Reading an antibody interface with an EthD family reductase

A lysine stands out on one strand of this EthD family reductase, a long, charged side chain flanked by a small serine and alanine. That strand, with nearby helices and loops, forms the site for an antibody Fv. All structures and outcomes here come from a structural model: they are plausible predictions, untested by experiment.

Target sequence: MIKLMYILKRREGMSREEFREYWLKNHAPIVLKMPKLRKYVVNVSSGDSEFDGVAELWFDTADDMNTALKSEEGRAVVKDAGNFVSKAYVLTVEEHSLL

Starting antibody: VH: QVQLVQSGAEVKKPGSSVKVSCKASGGSFSKGVYSWVRQAPGQGLEWMGGIIPIWDMPNYAQKFQGRVTITADESTSTAYMELSSLRSEDTAVYYCARPLEGSILWWVALEVWGQGTLVTVSS VL: AIRMTQSPSSVSASVGDRVTITCRASQGIGRNLAWYQQKPGRAPKLLISTASRLQSGVPSRFSGGGSGRGFTLTISSLQLEDFATYYCQQSYDDEITFGQGTKVEIK

The predicted pose of the binder on its target:
């Protein structure tokens, strides 16, 4: 399995509550339409932090991930991010579950 | 310190194509967005499109859709812009540019600029 | 696409003058606006991001303001090196657009 992490800062002038609400109500349904997506977790910062949230996305393979990101649905995700995200940093990670 | 170095000036005939290169150094090529901006003589700045290299995800300004192709080669840390069906109105300086930070979103300020590539289209 | 309209198209000014350039967006863009300076034969240089945030190495005589649809760039005391063309850029939409430019000329 391949895991993507998106580390997010919210748009200027948006409250943390507005960021959380937009993400869960508006953005997440768009993400869930991506092909080959196995799991999606939204992590909203619970307190003061430099970053406002972390999105986690799982795919079976790197090829499946690339297919999803290049799809119409994947492009729609990136386009919609502009409504609530000012900066997005990406890591492709190797996940190790220890419990 | 990210630096962008572009290919040299070109003279082209109408109806041909041009491909301009933009080599990045001093940073992570794949963790960014690369934009192409042109400027005709005495005119303003005009965004043509860009690419997110890690996803091979191009985005084009509507005006250039169908004539421009933007690609990236991670192995050489080089972005490319190809403009086809050239006209005299395409005579311009072509810039590549990117944000300093490794954000992968299009809507960011362009902190680092290449030196520009003059493309002259004449018969 | 979001249209960016600058005014004036040009301004003639003297060293020491206060110069204000305006930029209007065709829709609300919050504070997602950048300002660039360009000298002849040179690539543009980012001065300000996020409407008011000065880039490293930019003199404090430059300031930016505004939000929503209306934005300003102010040069509090014009210097010889400030004679250039200035562009605004919306940093809100995925189709990036620039204002048409404002040329600041020596009087």

HC and LC mark the antibody's heavy and light chains, each numbered sequentially, and residues without either label belong to the target. The lysine is K87. It forms a salt bridge with HC E101 in CDR-H3, a loop that also contacts A88 and Y89. CDR-H2 rests against the helix residues L69 and V78, while the light chain meets the loop carrying R11 and E12. Each variant is compared with the running best, initially the starting antibody.

Q: What does HC G102D/LC N32R do?

A: Predicted affinity is about the same, so neither swap is kept. HC 102, in CDR-H3, only grazes A88 and Y89 as either residue. In CDR-L1, LC N32 hardly reaches R11, whereas the arginine hydrogen-bonds to the G82 backbone. It also brings positive charge near R11, which may offset that bond.

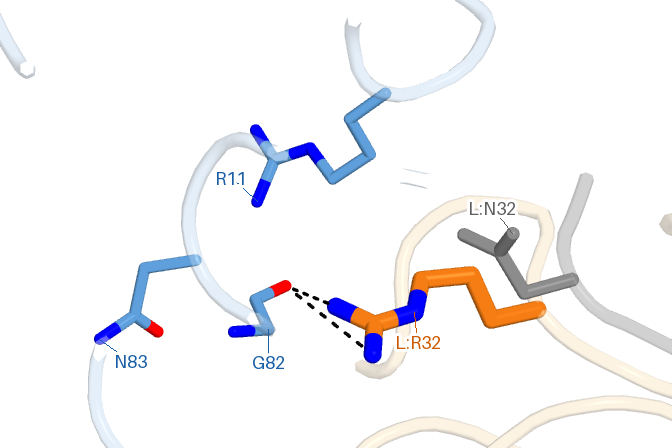
LC N32R near R11, G82 and N83, with the old side chain gray, the new one orange and target residues blue. Each close-up shows one of several predicted models, with close polar atoms joined by dashes; the text follows the consensus of the predictions, so the two can differ.

Q: How does HC D56N/LC Y92R fare?

A: It is predicted to impair binding and is dropped. HC D56, in CDR-H2, lies at the fringe of K70 and R75, and the backbone of LC Y92, in CDR-L3, hydrogen-bonds to R11. The variant has no reliable pose. Removing an acid and adding a base near these positive residues could both be costly.

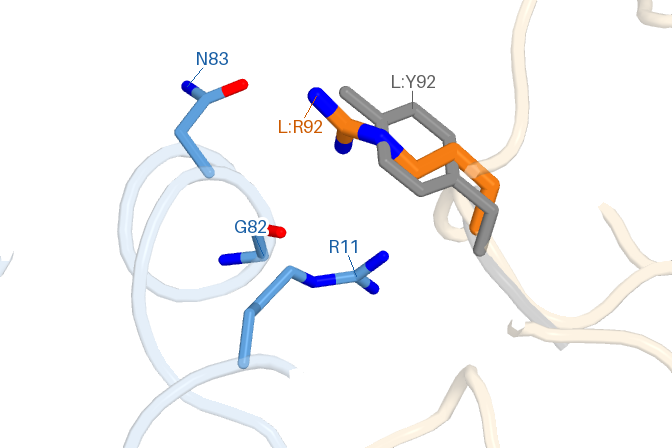
LC Y92R, laid onto the earlier design's pose, beside R11, G82 and N83.

Q: What about HC A109G/LC N32Y?

A: Predicted affinity is much lower, and the starting antibody stays. HC A109, in CDR-H3, makes no lasting target contact, and LC N32 only brushes R11. The model cannot place the variant with confidence, so a looser loop from glycine and crowding from tyrosine remain guesses.

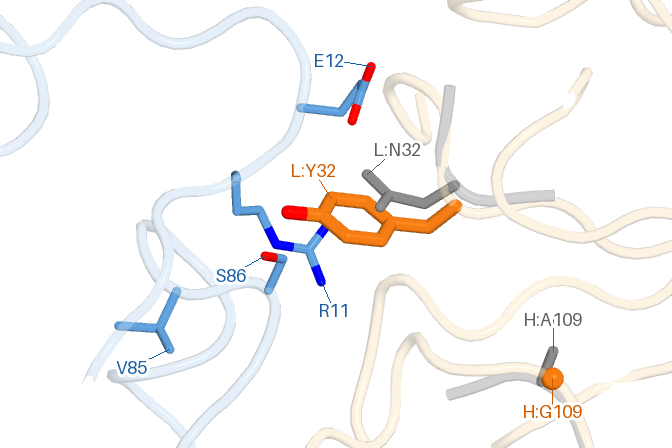
LC N32Y and HC A109G, laid onto the earlier design's pose, with R11, E12, V85 and S86.

Q: What happens with LC N32G?

A: This swap is expected to hurt and is discarded. No dependable pose emerges, and the asparagine's faint contact with R11 hardly explains the loss. Glycine may make CDR-L1 too flexible.

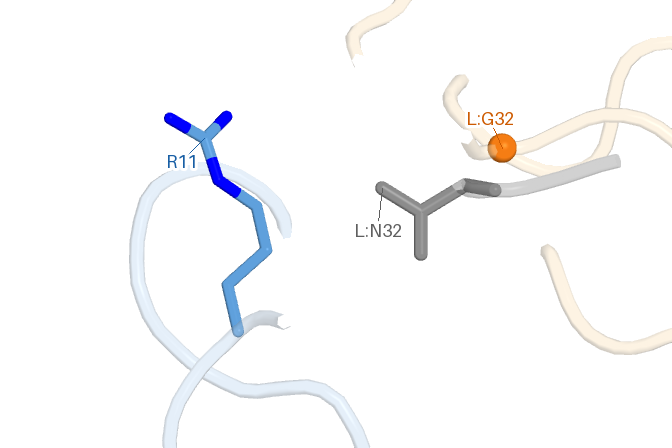
LC N32G beside R11.

Q: What is the effect of HC I104V?

A: Predicted binding is essentially unchanged, so isoleucine stays. This CDR-H3 residue packs against Y6, A88 and V90 and makes a backbone-to-backbone hydrogen bond with A88. Valine, one carbon shorter, keeps only the A88 packing and bond, suggesting that the extra reach matters little.

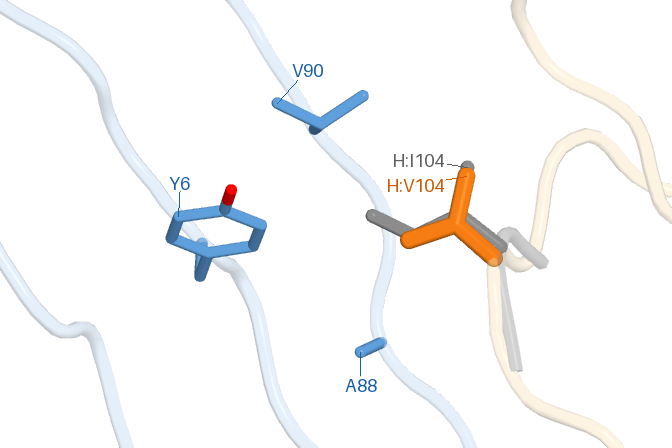
HC I104V with Y6, A88 and V90.

Q: How does HC W107Q compare?

A: The modelled interface improves greatly, and this becomes the running best. The CDR-H3 tryptophan lay against V78, A81 and G82 and hydrogen-bonded to the V85 backbone. Glutamine keeps the G82 contact and bonds to the K79 backbone instead. Elsewhere, HC W55 gains a hydrogen bond to Y6 and HC L105 gains packing on A81 and S86, though HC I104 leaves Y6. A slimmer, polar side chain by this helix probably lets its neighbors settle better.

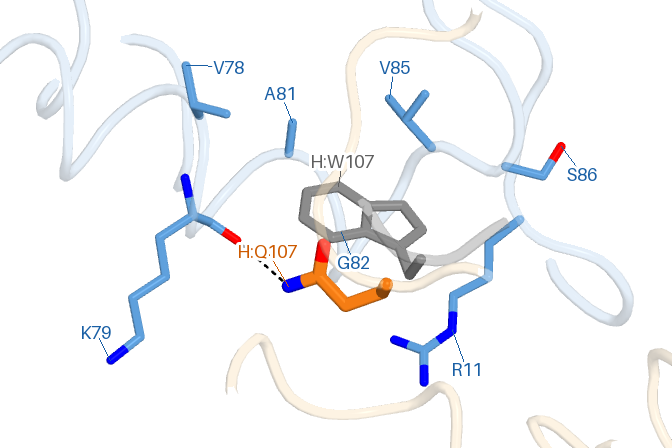
HC W107Q with R11, V78, K79, A81, G82, V85 and S86.

Q: What comes of LC N32R/Y92N?

A: The pair is computed to be favorable, and both swaps join HC Q107 in the running best. Both old residues barely met R11 in the preceding design. LC R32 now packs against R11 despite their like charges, forms a salt bridge with E12, and hydrogen-bonds to the G82 and V85 backbones. LC N92 hydrogen-bonds to R11. Arginine's long reach and multiple donors seem to suit these backbone oxygens, but the credit cannot be divided between the swaps.

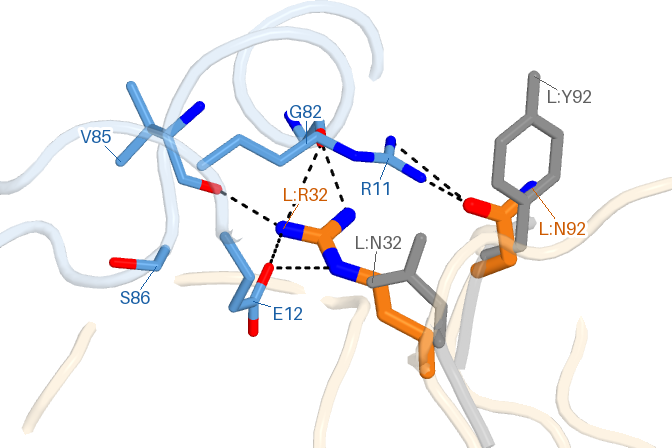
LC N32R and LC Y92N with R11, E12, G82, V85 and S86.

Q: Where does LC T50R/N92T lead?

A: The modelled interface deteriorates sharply, and the running best stands. In CDR-L2, arginine adds a salt bridge to the packing that LC T50 already had with E12. However, LC T92 loses the hydrogen bond to R11, LC R32 loses its R11 packing and V85 bond, and HC W55 stops packing on Y6. One new salt bridge apparently cannot pay for a disturbed network.

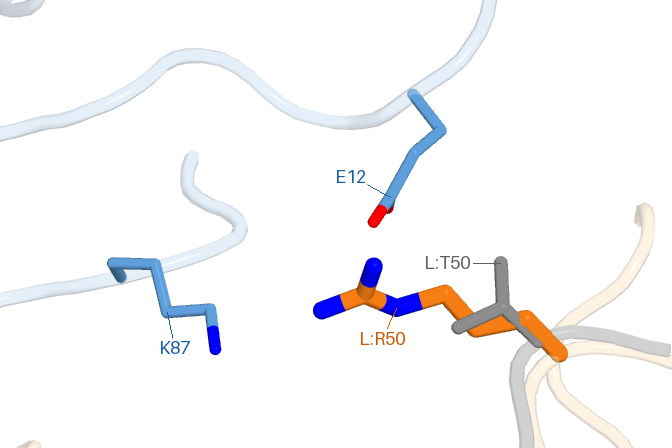
LC T50R with E12 and K87.

Q: What does HC S103N/I104V do?

A: Predicted affinity holds roughly level, and neither swap is adopted. HC S103, in CDR-H3, packs on K87 and hydrogen-bonds to the A88 backbone. Asparagine does both and adds a bond to the S86 backbone. Valine preserves isoleucine's A88 bond and V90 packing, and HC W55 picks up M65. The extra contacts bring no clear benefit.

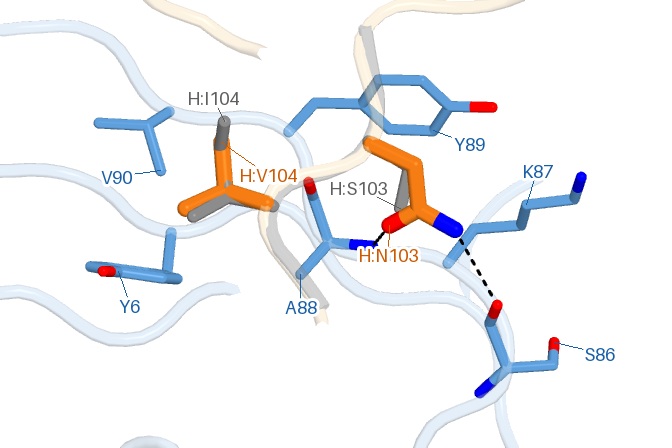
HC S103N and HC I104V with Y6, S86, K87, A88, Y89 and V90.

Q: And HC E101Y/S103N?

A: This variant is computed to be strongly unfavorable and is set aside. HC E101 had a salt bridge to K87 and a hydrogen bond to Y89, while tyrosine finds no stable contact. HC K31, in CDR-H1, also loses its bond to the V90 backbone, and HC D56 its packing on K70. HC N103 makes the same contacts as in the previous variant, so the missing glutamate is the likelier cause.

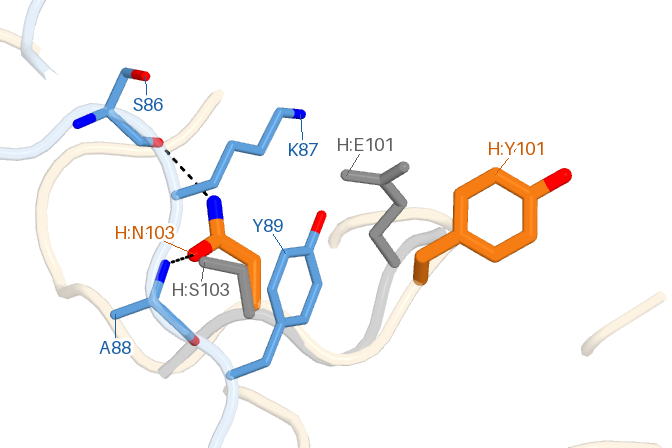
HC S103N and HC E101Y with S86, K87, A88 and Y89.

Q: What does HC I104V do in the current running best?

A: It makes no appreciable difference to predicted binding and is not retained. Both residues bond to A88 through the backbone and pack on V90, a job that either branched, hydrophobic side chain seems able to do.

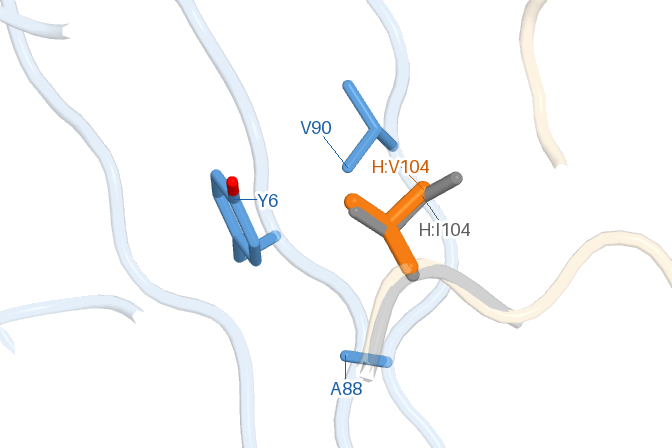
HC I104V beside Y6, A88 and V90.

Q: How does HC W55M/E101Y fare?

A: It is predicted to impair binding severely and is dropped. HC W55, in CDR-H2, packs against L4, Y6, L69 and V90 and hydrogen-bonds to Y6. Methionine touches Y6, L69 and V78 but lacks the broad ring and its donor. HC Y101 again forfeits K87 and Y89, and new packing by HC I54 and HC I104 does not compensate. Since both variants with HC E101Y fare badly, the methionine's own cost is uncertain.

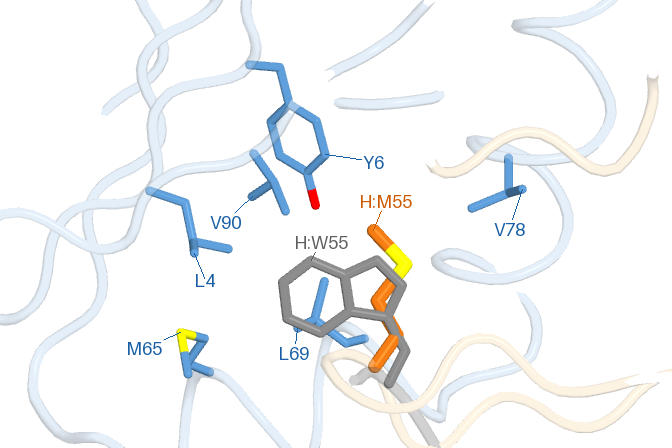
HC W55M with L4, Y6, M65, L69, V78 and V90.

Q: What follows from HC I104Y/LC N92K?

A: Predicted affinity falls steeply, leaving the running best in place. Tyrosine lies against A88, Y89 and V90 but loses isoleucine's backbone bond to A88. Lysine gives up the R11 bond and merely grazes N83. The salt bridge from HC E101 to K87 also breaks, although LC R53 gains one with E12. The ring may push CDR-H3 off the strand, and R11 may repel the lysine.

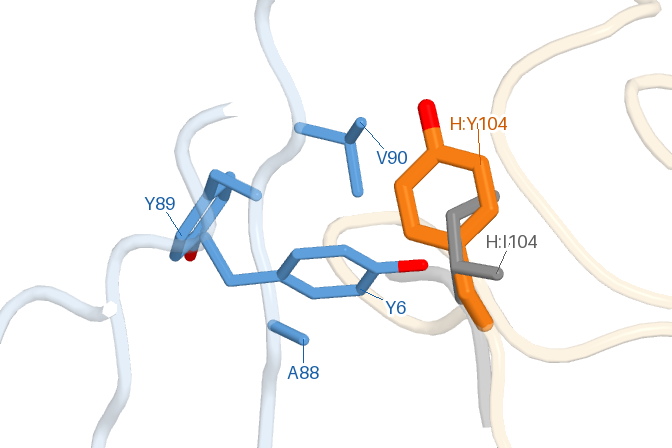
HC I104Y with Y6, A88, Y89 and V90.

Q: What about HC M57E/S103I?

A: These swaps are expected to hurt badly and are not kept. HC M57, in CDR-H2, packed on R75 and V78, and HC S103 bonded to the A88 backbone. With no trustworthy pose, only chemistry offers clues: glutamate is a poor partner for valine, and isoleucine's side chain cannot hydrogen-bond.

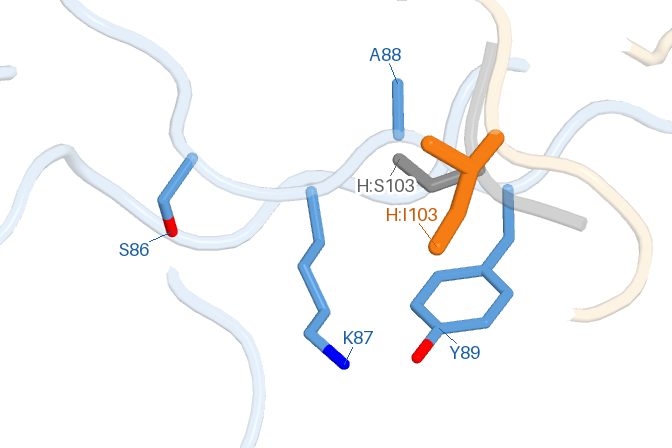
HC S103I with S86, K87, A88 and Y89.

Q: What is the result of HC S103E/LC R32N?

A: The modelled interface deteriorates markedly, so the running best remains. Glutamate gains a salt bridge to K87 but loses serine's bond to A88. Returning LC 32 to asparagine removes the links to E12, G82 and V85 and leaves only a faint touch on R11. HC W55 also loses L4, V90 and its Y6 bond. Either swap could be responsible, as both give up hydrogen bonds to the target backbone.

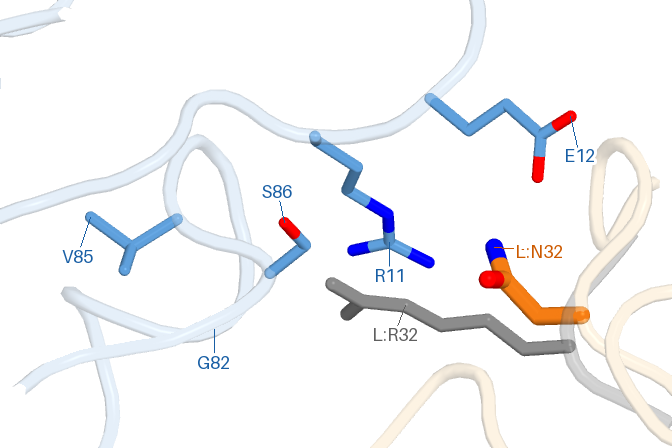
LC R32N with R11, E12, G82, V85 and S86.

Q: How does HC G102D/I104V compare?

A: It is predicted to improve binding and becomes the running best. Aspartate, like glycine, only skims A88 and Y89, valine keeps the A88 bond and V90 packing, and HC W55 gains M65. These contacts do not explain the result, since the M65 contact appeared earlier without benefit. Valine alone was neutral, which points to the aspartate or the combination, perhaps through the shape of the loop.

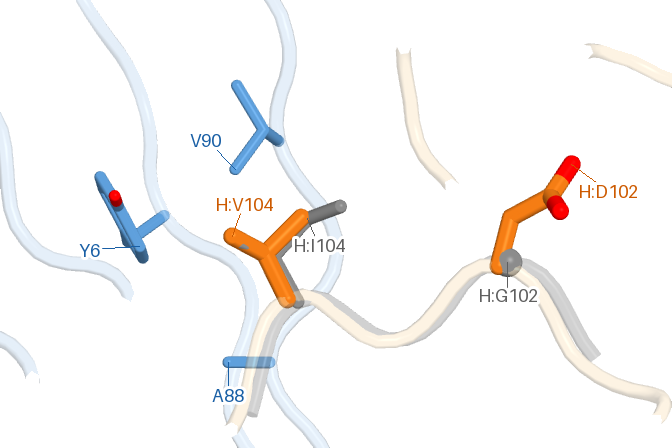
HC I104V and HC G102D with Y6, A88 and V90.

The best design overall carries HC G102D/I104V/W107Q and LC N32R/Y92N. Its interface is modelled with confidence, and its predicted binding is far better than at the start.

Final antibody: VH: QVQLVQSGAEVKKPGSSVKVSCKASGGSFSKGVYSWVRQAPGQGLEWMGGIIPIWDMPNYAQKFQGRVTITADESTSTAYMELSSLRSEDTAVYYCARPLEDSVLWQVALEVWGQGTLVTVSS VL: AIRMTQSPSSVSASVGDRVTITCRASQGIGRRLAWYQQKPGRAPKLLISTASRLQSGVPSRFSGGGSGRGFTLTISSLQLEDFATYYCQQSNDDEITFGQGTKVEIK

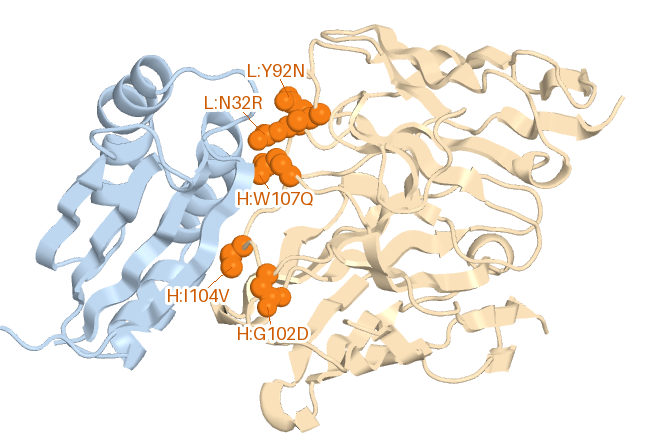
The whole final complex, with the target pale blue, the antibody pale orange and side chains that differ from the start as orange spheres.

Along the target's strand, the predictions favor glutamate at HC 101 for K87 and Y89, a small hydrogen-bond donor at HC 103, and valine or isoleucine at HC 104 with its backbone bonded to A88. Aspartate at HC 102 is favored in the company of that valine, and HC L105 supplies packing from A81 to A88. By G82, glutamine at HC 107 is clearly preferred to tryptophan.

In CDR-H2, the best model keeps tryptophan at HC 55 against L4, Y6, M65, L69 and V90, aspartate at HC 56 for K70, and methionine at HC 57 on R75 and V78. Near R11, the predictions favor arginine at LC 32, reaching the G82 and V85 backbones, together with a neutral asparagine at LC 92.

They argue against glycine at LC 32 and, less firmly because the swaps came in pairs, against tyrosine at HC 101 or HC 104, a positive charge at LC 92, and new salt bridges gained at the cost of existing hydrogen bonds.